The surface that this nanobody covered on its target, a DUF2958 domain-containing protein from a Cryomorphaceae bacterium, was made of β-strands, a short helix and the adjoining loops. Aromatic and aliphatic side chains lay there among charged ones. All structures and outcomes described here were computed, so they forecast binding and do not measure it.

Target sequence: MKLLTPELQQRFDEVGDQAEKPDPLVIAKFFDPVGSAIWYATRYNPDNNQCYGYITVKGYNDWGYFSMKALQNIKRPLAMSIKRDLSFREKPMSEAVPALKPQIRETQLQRARKETEKEHEPER

Starting nanobody: QVQLQESGGGLVQPGGSLRLSCAASGTTVLVYVVGWYRQAPGKERELVASIFLERNIKYAESVEGRFTISRDNVKNTLYLQMNSLKPEDTAMYYCRDVLTDSWGQGTQVTVSS

Structure prediction before any mutation:
């Protein structure tokens, strides 16, 4: 299965950079069909062929970059490869990974406080 | 298939240093969860150090500040720099790729005066 199709790349381009979003849109989900690993992709950089998103592997989880070439080339037992979840609909990271809701909510609140402080600071 | 081969073990005096290497072949192993484990005689295998992605590094408390894990994605190699070695560090050291659940055959580290 080809993971980064022309249609998916176009969708990443349409959504664009999400680095400043506390709850970014998850555009694609990739998974290991014979294991527990999942990649939630939020953006793609064609210059280096990397996505950024949230990765979970056997209880390890964190945000990070991952190479689409490396992901495409992972070989699993029974001639399996990493798959794209074709039933996955785009949704905010907090909905795709509910365990992230507390972290994302805290980031949203911090940014809202910063925006409020900026609106009131010019008088001071 | 991922194949892992450790090297760099040996006999060293207390306070000495060793650098372990783990060469990986087959698939690209370096992007996700890779790590070093050790097993002393009569003990269970324990985590020594791990890297998740490029920045989430974890150390066992007993080695923190003395050991440094790193990797070279170009050479497809995982390293463990071991400084200030103690007799308690004596063990067989293994590298692991967690995604594929692959282990090397191990390299012996012996710290003895």
């Amino acid at each position: 299965m080809k993971l980064l199709t022309p249609e998916l790349q176009q969708r990443f381009d349409e959504v664009g950079d999400q680095a400043e979003k506390p709850d970014p849109l998850v555009i694609a989900k990739f998974f290991d069909p014979v294991g527990s690993a999942i990649w939630y992709a939020t953006r793609y950089n064609p210059d280096n062929n990397q996505c950024y998103g949230y990765i979970t592997v056997k209880g390890y989880n964190d945000w990070g970059y991952f190479s689409m070439k490396a992901l495409q080339n992972i070989k699993r037992p029974l001639a399996m490869s990493i798959k794209r979840d074709l039933s996955f609909r785009e949704k905010p990271m907090s909905e795709a990974v509910p365990a992230l809701k507390p972290q994302i909510r805290e980031t949203q609140l911090q940014r809202a406080r910063k925006e409020t402080e900026k609106e009131h600071e010019p008088e001071r | 298939q991922v194949q892992l081969q450790e090297s760099g073990g040996g006999l060293v005096q207390p306070g000495g240093s060793l650098r372990l290497s783990c060469a990986a072949s087959g698939t690209t192993v370096l992007v996700y969860v890779v790590g070093w484990y050790r097993q002393a005689p009569g003990k269970e295998r324990e985590l020594v150090a791990s890297i998740f992605l490029e920045r989430n590094i974890k150390y066992a408390e007993s080695v923190e500040g003395r050991f440094t894990i790193s990797r070279d994605n170009v050479k497809n190699t995982l390293y463990l720099q071991m400084n200030s070695l103690k007799p308690e560090d004596t063990a067989m050291y293994y590298c692991r790729d967690v995604l594929t659940d692959s282990w090397g055959q191990g390299t012996q580290v012996t710290v003895s005066s």

Residues are numbered sequentially along each chain, without an antibody numbering scheme. In the starting model, Tyr32 of the binder's CDR1 lay against target Trp39 and Phe66, and Val33 against Val57 and Tyr60. From CDR2, Phe52 and Leu53 covered the target strands around Ile55 and Asp62. From CDR3, Val98 met target Lys58, while Leu99 rested among Trp39, Val57 and Ile74. Each round mutated the best design so far, called the template.

The first round made Asp101Glu in CDR3, which was predicted to be neutral. The aspartate had only grazed target Lys58, whereas the longer glutamate lay against it and formed a salt bridge. Binder Arg96 also ceased to sit close to that like-charged lysine. These apparent gains brought no advantage, perhaps because exposed ion pairs compete with water, and the template was unchanged.

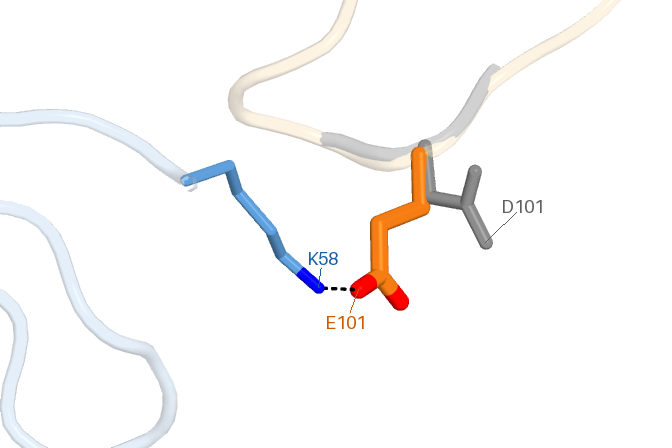
Asp101Glu beside target Lys58, with the old side chain in gray, the new one in orange and the target in blue. Dashes in these pictures mark polar contacts in a single prediction; the text counts only contacts that most of the models share.

Tyr32Ile+Val98Gln came out behind in the prediction. Tyr32 had met the target's Trp39 and Phe66, and Val98 had leaned on Lys58 while hydrogen-bonding to it through the backbone. The model could not place the variant reliably. Removing a ring and making a nonpolar position polar were each plausible causes.

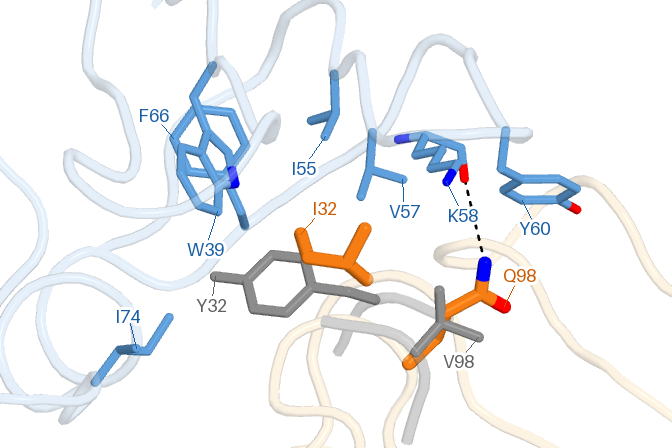
Tyr32Ile+Val98Gln with target residues including Trp39, Lys58 and Phe66.

With Phe52Leu+Asn56Arg in CDR2, the nanobody was far less likely to bind, by the model. Phe52 had spread across target Ile55, Tyr60, Asn61 and Asp62, and Asn56 had hydrogen-bonded to Asp62. No trustworthy arrangement emerged for the variant. Arginine might in principle pair with that aspartate, but leucine offers less surface than a phenyl ring, and the effects could not be separated.

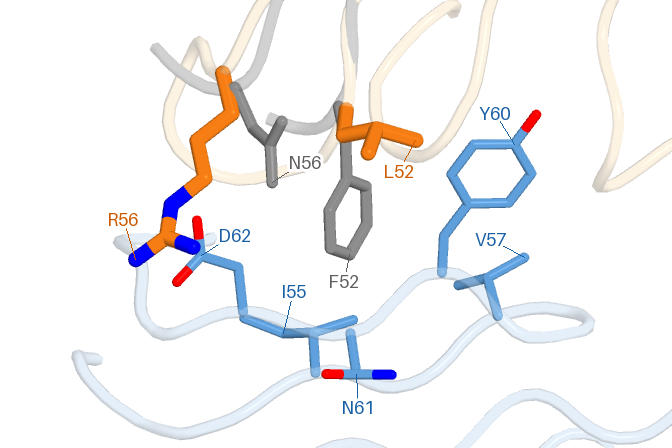
Phe52Leu+Asn56Arg, laid onto the earlier pose, near target Ile55, Tyr60 and Asp62.

Ser50Ile, also in CDR2, was predicted to be beneficial and became the template. Serine had scarcely reached target Tyr60, but isoleucine settled against it. Added nonpolar contact with the tyrosine probably accounted for the gain, which came even though binder Leu53 lost touch with target Asp62.

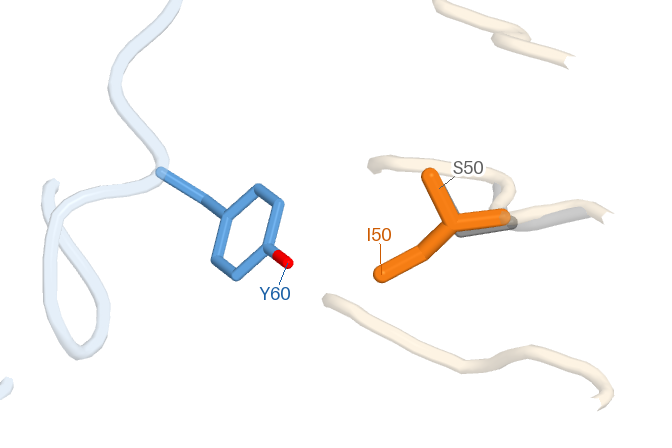
Ser50Ile next to target Tyr60.

The next round combined Tyr32Phe+Val34Ala in CDR1, and the pair came out ahead in the prediction and was carried forward. Phenylalanine kept the tyrosine's partners on the target, which in this template were Trp39, Phe66 and Ile74. Position 34 had no lasting contact before or after. The contacts therefore left the gain unexplained, although shedding a hydroxyl in nonpolar surroundings or easing the loop's own packing could have helped.

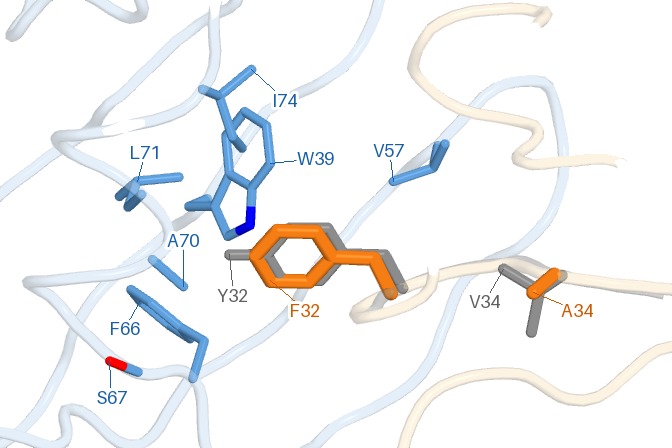
Tyr32Phe+Val34Ala with target residues including Trp39, Phe66 and Ile74.

Phe52Trp+Arg55Asp was predicted to be strongly deleterious. Phe52 had covered target Ile55 and the stretch from Tyr60 to Asp62, while Arg55 only brushed Trp63. The variant's position on the target was uncertain. The indole may have been too large, or the new carboxylate may have been unwelcome near target Asp62.

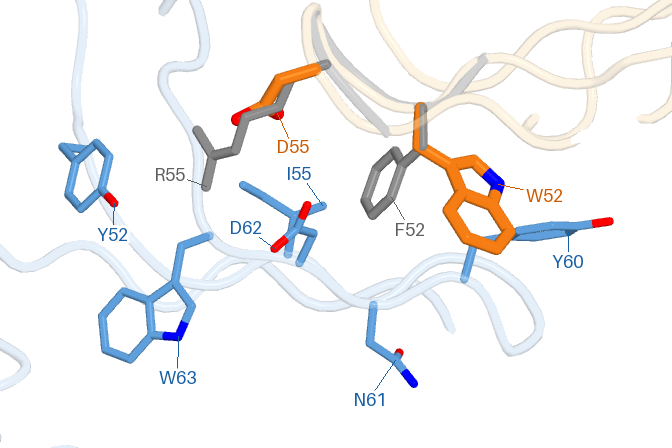
Phe52Trp+Arg55Asp, laid onto the earlier pose, near target Tyr60, Asp62 and Trp63.

Thr27Asn in CDR1 left the binder less likely to bind, by the model. Threonine had rested against target Lys75, whereas asparagine made only glancing contact with Lys75 and Asn73. Threonine's methyl group presumably suited the lysine's hydrocarbon stem better than an amide did.

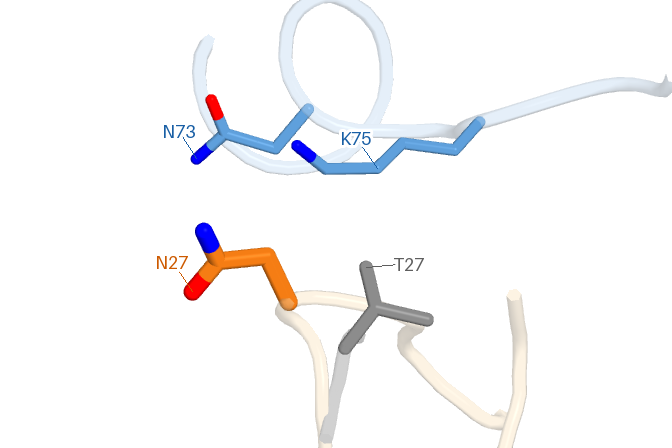
Thr27Asn beside target Asn73 and Lys75.

Phe32Val+Arg55Tyr fell far behind in the prediction. Valine still reached target Trp39 and Ile74 but not Phe66, and Tyr55 gave up the arginine's faint contact with Trp63. The whole binder shifted, so that its Val33 left target Tyr60 and its Phe52 left Ile55 and Asn61. New contacts did not compensate, among them binder Leu53 with target Phe66 and a salt bridge from the binder's own Lys58 to target Asp62. The ring at position 32 may have helped to hold the original orientation.

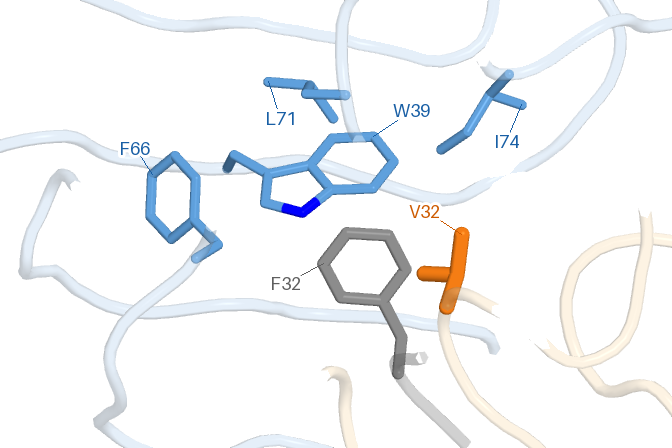
Phe32Val among target Trp39, Phe66, Leu71 and Ile74.

For Arg55Val+Asp101Trp, the predicted effect was severely deleterious. The original residues had only skimmed the target, at Trp63 and Lys58 respectively, yet the variant could not be positioned with any certainty. Such light contacts did not explain the loss, though replacing charged rim residues with hydrophobic ones may have disturbed the surrounding electrostatics or loops.

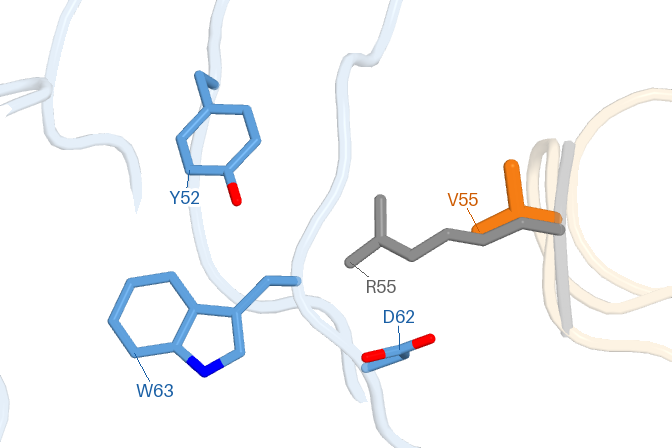
Arg55Val, laid onto the earlier pose, near target Tyr52, Asp62 and Trp63.

By the model, Phe32Met+Asp101Tyr made binding much less likely. Methionine kept target Ile74 but lost Trp39 and Phe66. Tyr101 lay along target Lys58, which the aspartate had hardly reached, and hydrogen-bonded to Ser36. The binder again moved, bringing Leu53 to target Phe66 but pulling Val33 off Val57 and Tyr60. The new contacts at the rim apparently could not replace those lost in the hydrophobic centre.

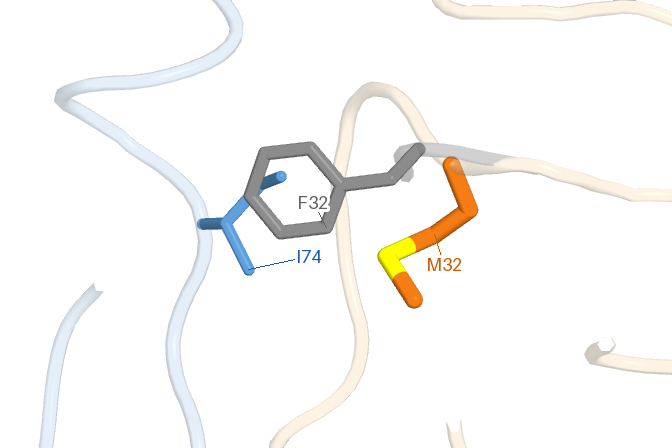
Phe32Met near target Ile74, with the old binder laid onto the new pose.

Ile50Ser+Val98Ile came out ahead in the prediction and became the template. The restored serine now both touched and hydrogen-bonded to target Tyr60. Ile98 retained the valine's contacts with target Lys58 and Tyr60, including the backbone hydrogen bond to Lys58, and binder Leu53 regained target Asp62. Since isoleucine had earlier done better than serine at position 50, the best choice there seemed to depend on context. A larger residue at 98 may have fitted Tyr60 better, but that mutation was not tested alone.

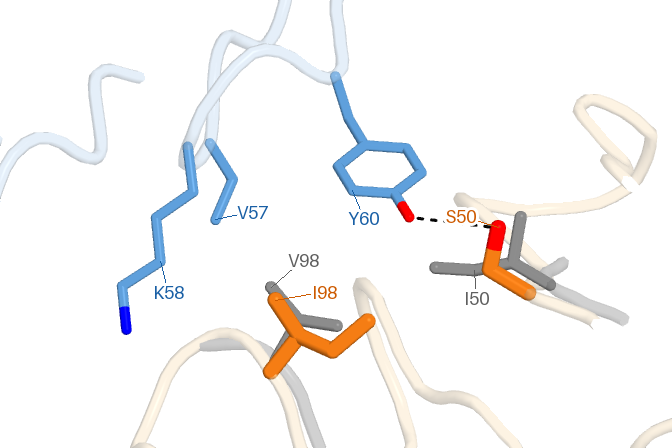
Ile50Ser+Val98Ile around target Val57, Lys58 and Tyr60.

In CDR3, Leu99Tyr+Asp101Glu was predicted to be deleterious. Leucine had nestled among target Ala37, Trp39, Val57 and Ile74. Tyrosine lost Trp39, while reaching Arg76 and hydrogen-bonding to target Asp32, and Glu101 again formed its salt bridge with Lys58. Binder Phe32 parted from target Phe66, and Thr27 lost a hydrogen bond that it made in this template to the backbone of target Asn73. Because Asp101Glu had been neutral on an earlier template, the bulky tyrosine was the likelier cause.

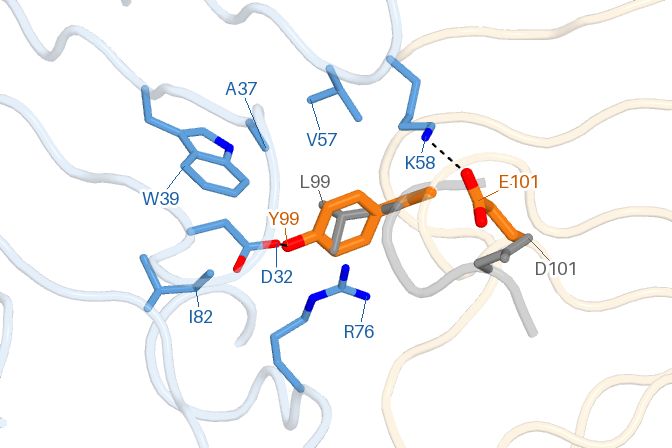
Leu99Tyr+Asp101Glu with target residues including Asp32, Trp39, Lys58 and Arg76.

Thr28Val+Phe32Leu finished well behind the template in the prediction. Thr28 had touched Ala70 in the target helix, and valine made no persistent contact. Phe32 had spanned target Trp39, Phe66, Ala70 and Ile74, whereas leucine met only Trp39 and Ile55. The Thr27 hydrogen bond and the contact of binder Leu99 with target Val57 also went. Hydrophobicity alone seemed insufficient to keep CDR1 against the helix.

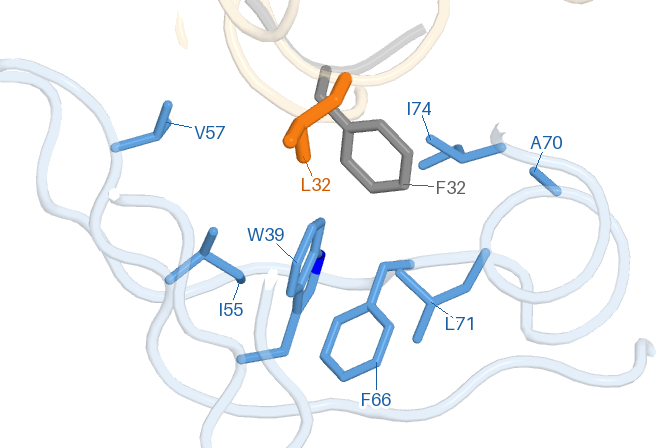
Phe32Leu among target residues including Trp39, Ile55, Phe66 and Ala70.

The single mutation Leu53Phe was predicted to be highly deleterious. The ring kept the leucine's contact with target Ile55 but lost Asp62. The effects reached the other loops, where Thr27 lost its hydrogen bond to target Asn73, Ile98 lost its backbone bond to Lys58, and Leu99 left Val57. A rigid ring probably fitted this part of the strands poorly and unsettled the rest of the interface.

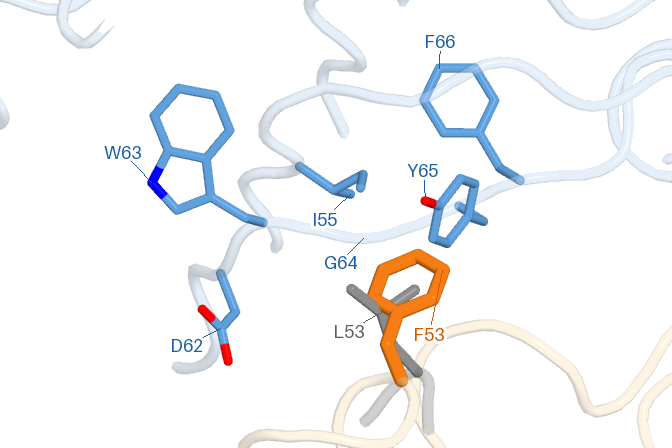
Leu53Phe near target Ile55 and the strand from Asp62 to Phe66.

Phe32Tyr+Val33Ala lowered the modelled likelihood of binding. Tyrosine preserved contact with target Trp39, Phe66 and Ile74 but not Ala70. Alanine still touched target Val57 but, unlike valine, fell short of Tyr60. Either the returning hydroxyl or the shortened side chain could have been responsible.

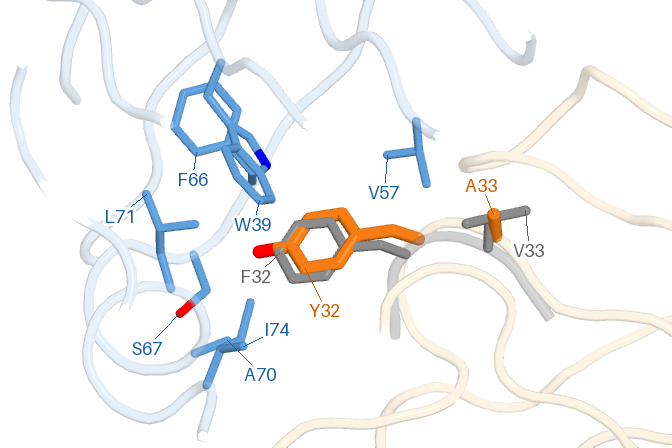
Phe32Tyr+Val33Ala with target residues including Trp39, Val57, Phe66 and Ala70.

Leu30Phe+Val31Gln came out about level in the prediction, so the template stayed. Neither residue at position 30 engaged the target consistently. Gln31 rested against target Ala70, which valine had only grazed, and binder Phe32 gained contact with Leu71. This part of CDR1 seemed to tolerate larger side chains without profiting from them.

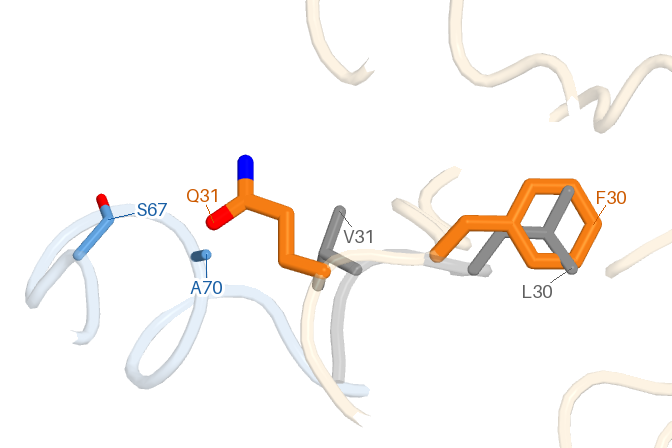
Leu30Phe+Val31Gln near target Ser67 and Ala70.

Asp101Tyr, on its own, made the nanobody far less likely to bind, by the model. Tyrosine lay more fully against target Lys58 than aspartate had, but binder Ile98 lost its backbone hydrogen bond to that lysine. The contacts of Thr27 with the target Asn73 backbone and of Leu53 with Asp62 were lost too. Given that glutamate had been tolerated, the cost probably came from aromatic bulk, the missing negative charge, or both.

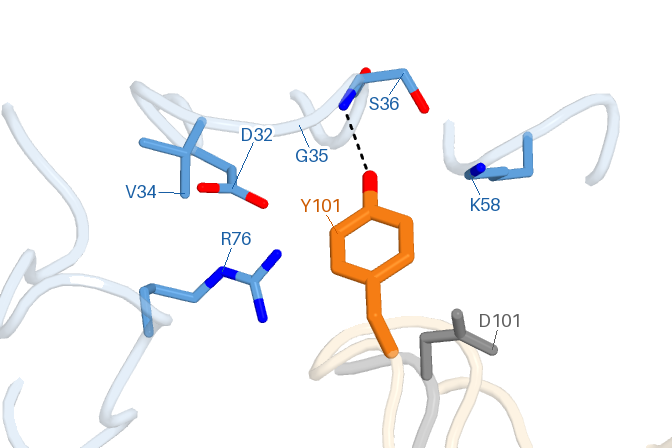
Asp101Tyr with target residues including Ser36, Lys58 and Arg76.

Phe32Asp put the design a long way behind in the prediction. Aspartate hydrogen-bonded to target Trp39 but gave up the ring's nonpolar contacts with Trp39, Phe66, Ala70 and Ile74, and the Thr27 hydrogen bond disappeared. A carboxylate is costly to strip of water and was presumably a poor match for so hydrophobic a patch.

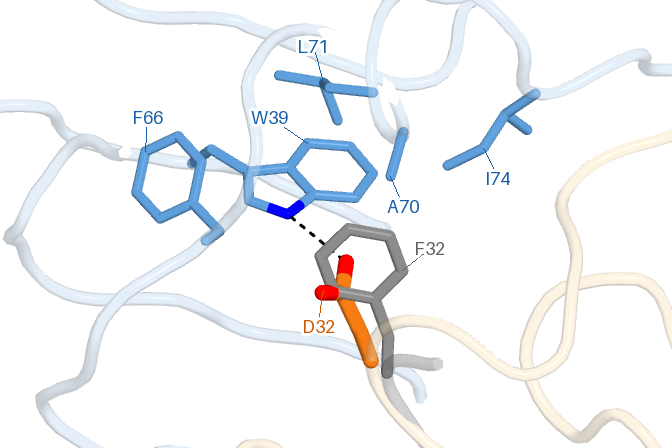
Phe32Asp among target Trp39, Phe66, Ala70, Leu71 and Ile74.

The best design overall was the template produced by Ile50Ser+Val98Ile. With position 50 back to serine, it differed from the start by Tyr32Phe+Val34Ala+Val98Ile. It came out far ahead of the starting nanobody in the prediction, and its interface was modelled with confidence.

Final nanobody: QVQLQESGGGLVQPGGSLRLSCAASGTTVLVFVAGWYRQAPGKERELVASIFLERNIKYAESVEGRFTISRDNVKNTLYLQMNSLKPEDTAMYYCRDILTDSWGQGTQVTVSS

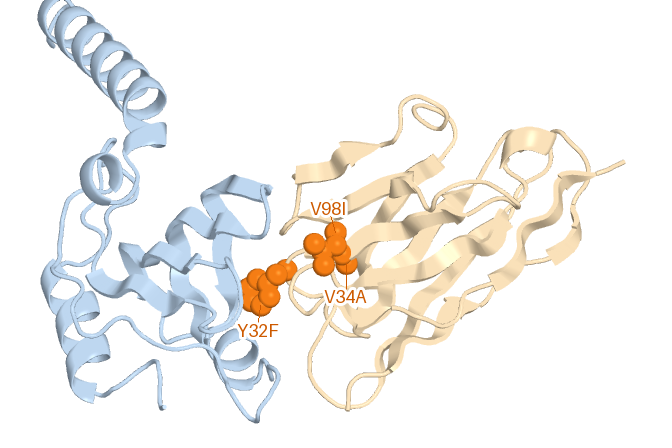
The final complex, with the target in pale blue, the binder in pale orange and the side chains that differ from the start as orange spheres.

On this target, the predictions favored an aromatic ring at binder position 32, with phenylalanine in the best design, against target Trp39, Phe66, Ala70 and Ile74. Aliphatic side chains surrounded it: Val33 on target Val57 and Tyr60, Leu99 beside Trp39 and Ile74, and Ile98 along Lys58 and Tyr60 with its backbone hydrogen bond intact. In CDR2, the favored designs kept Phe52 and Leu53 over target Ile55 and Asp62, with serine or isoleucine at position 50 facing Tyr60, depending on context. At the rim they kept Thr27 by target Asn73 and Lys75, and an acidic residue at 101 near Lys58.

The predictions argued against a charge at binder position 32, aromatic rings at 53 or 101, and asparagine at 27. Aliphatic residues at 32, tyrosine at 99 and replacements of Phe52 or Arg55 also fared poorly, though only in combination with other mutations. Extra contacts at the edge were not expected to help when they came at the expense of the central hydrophobic fit.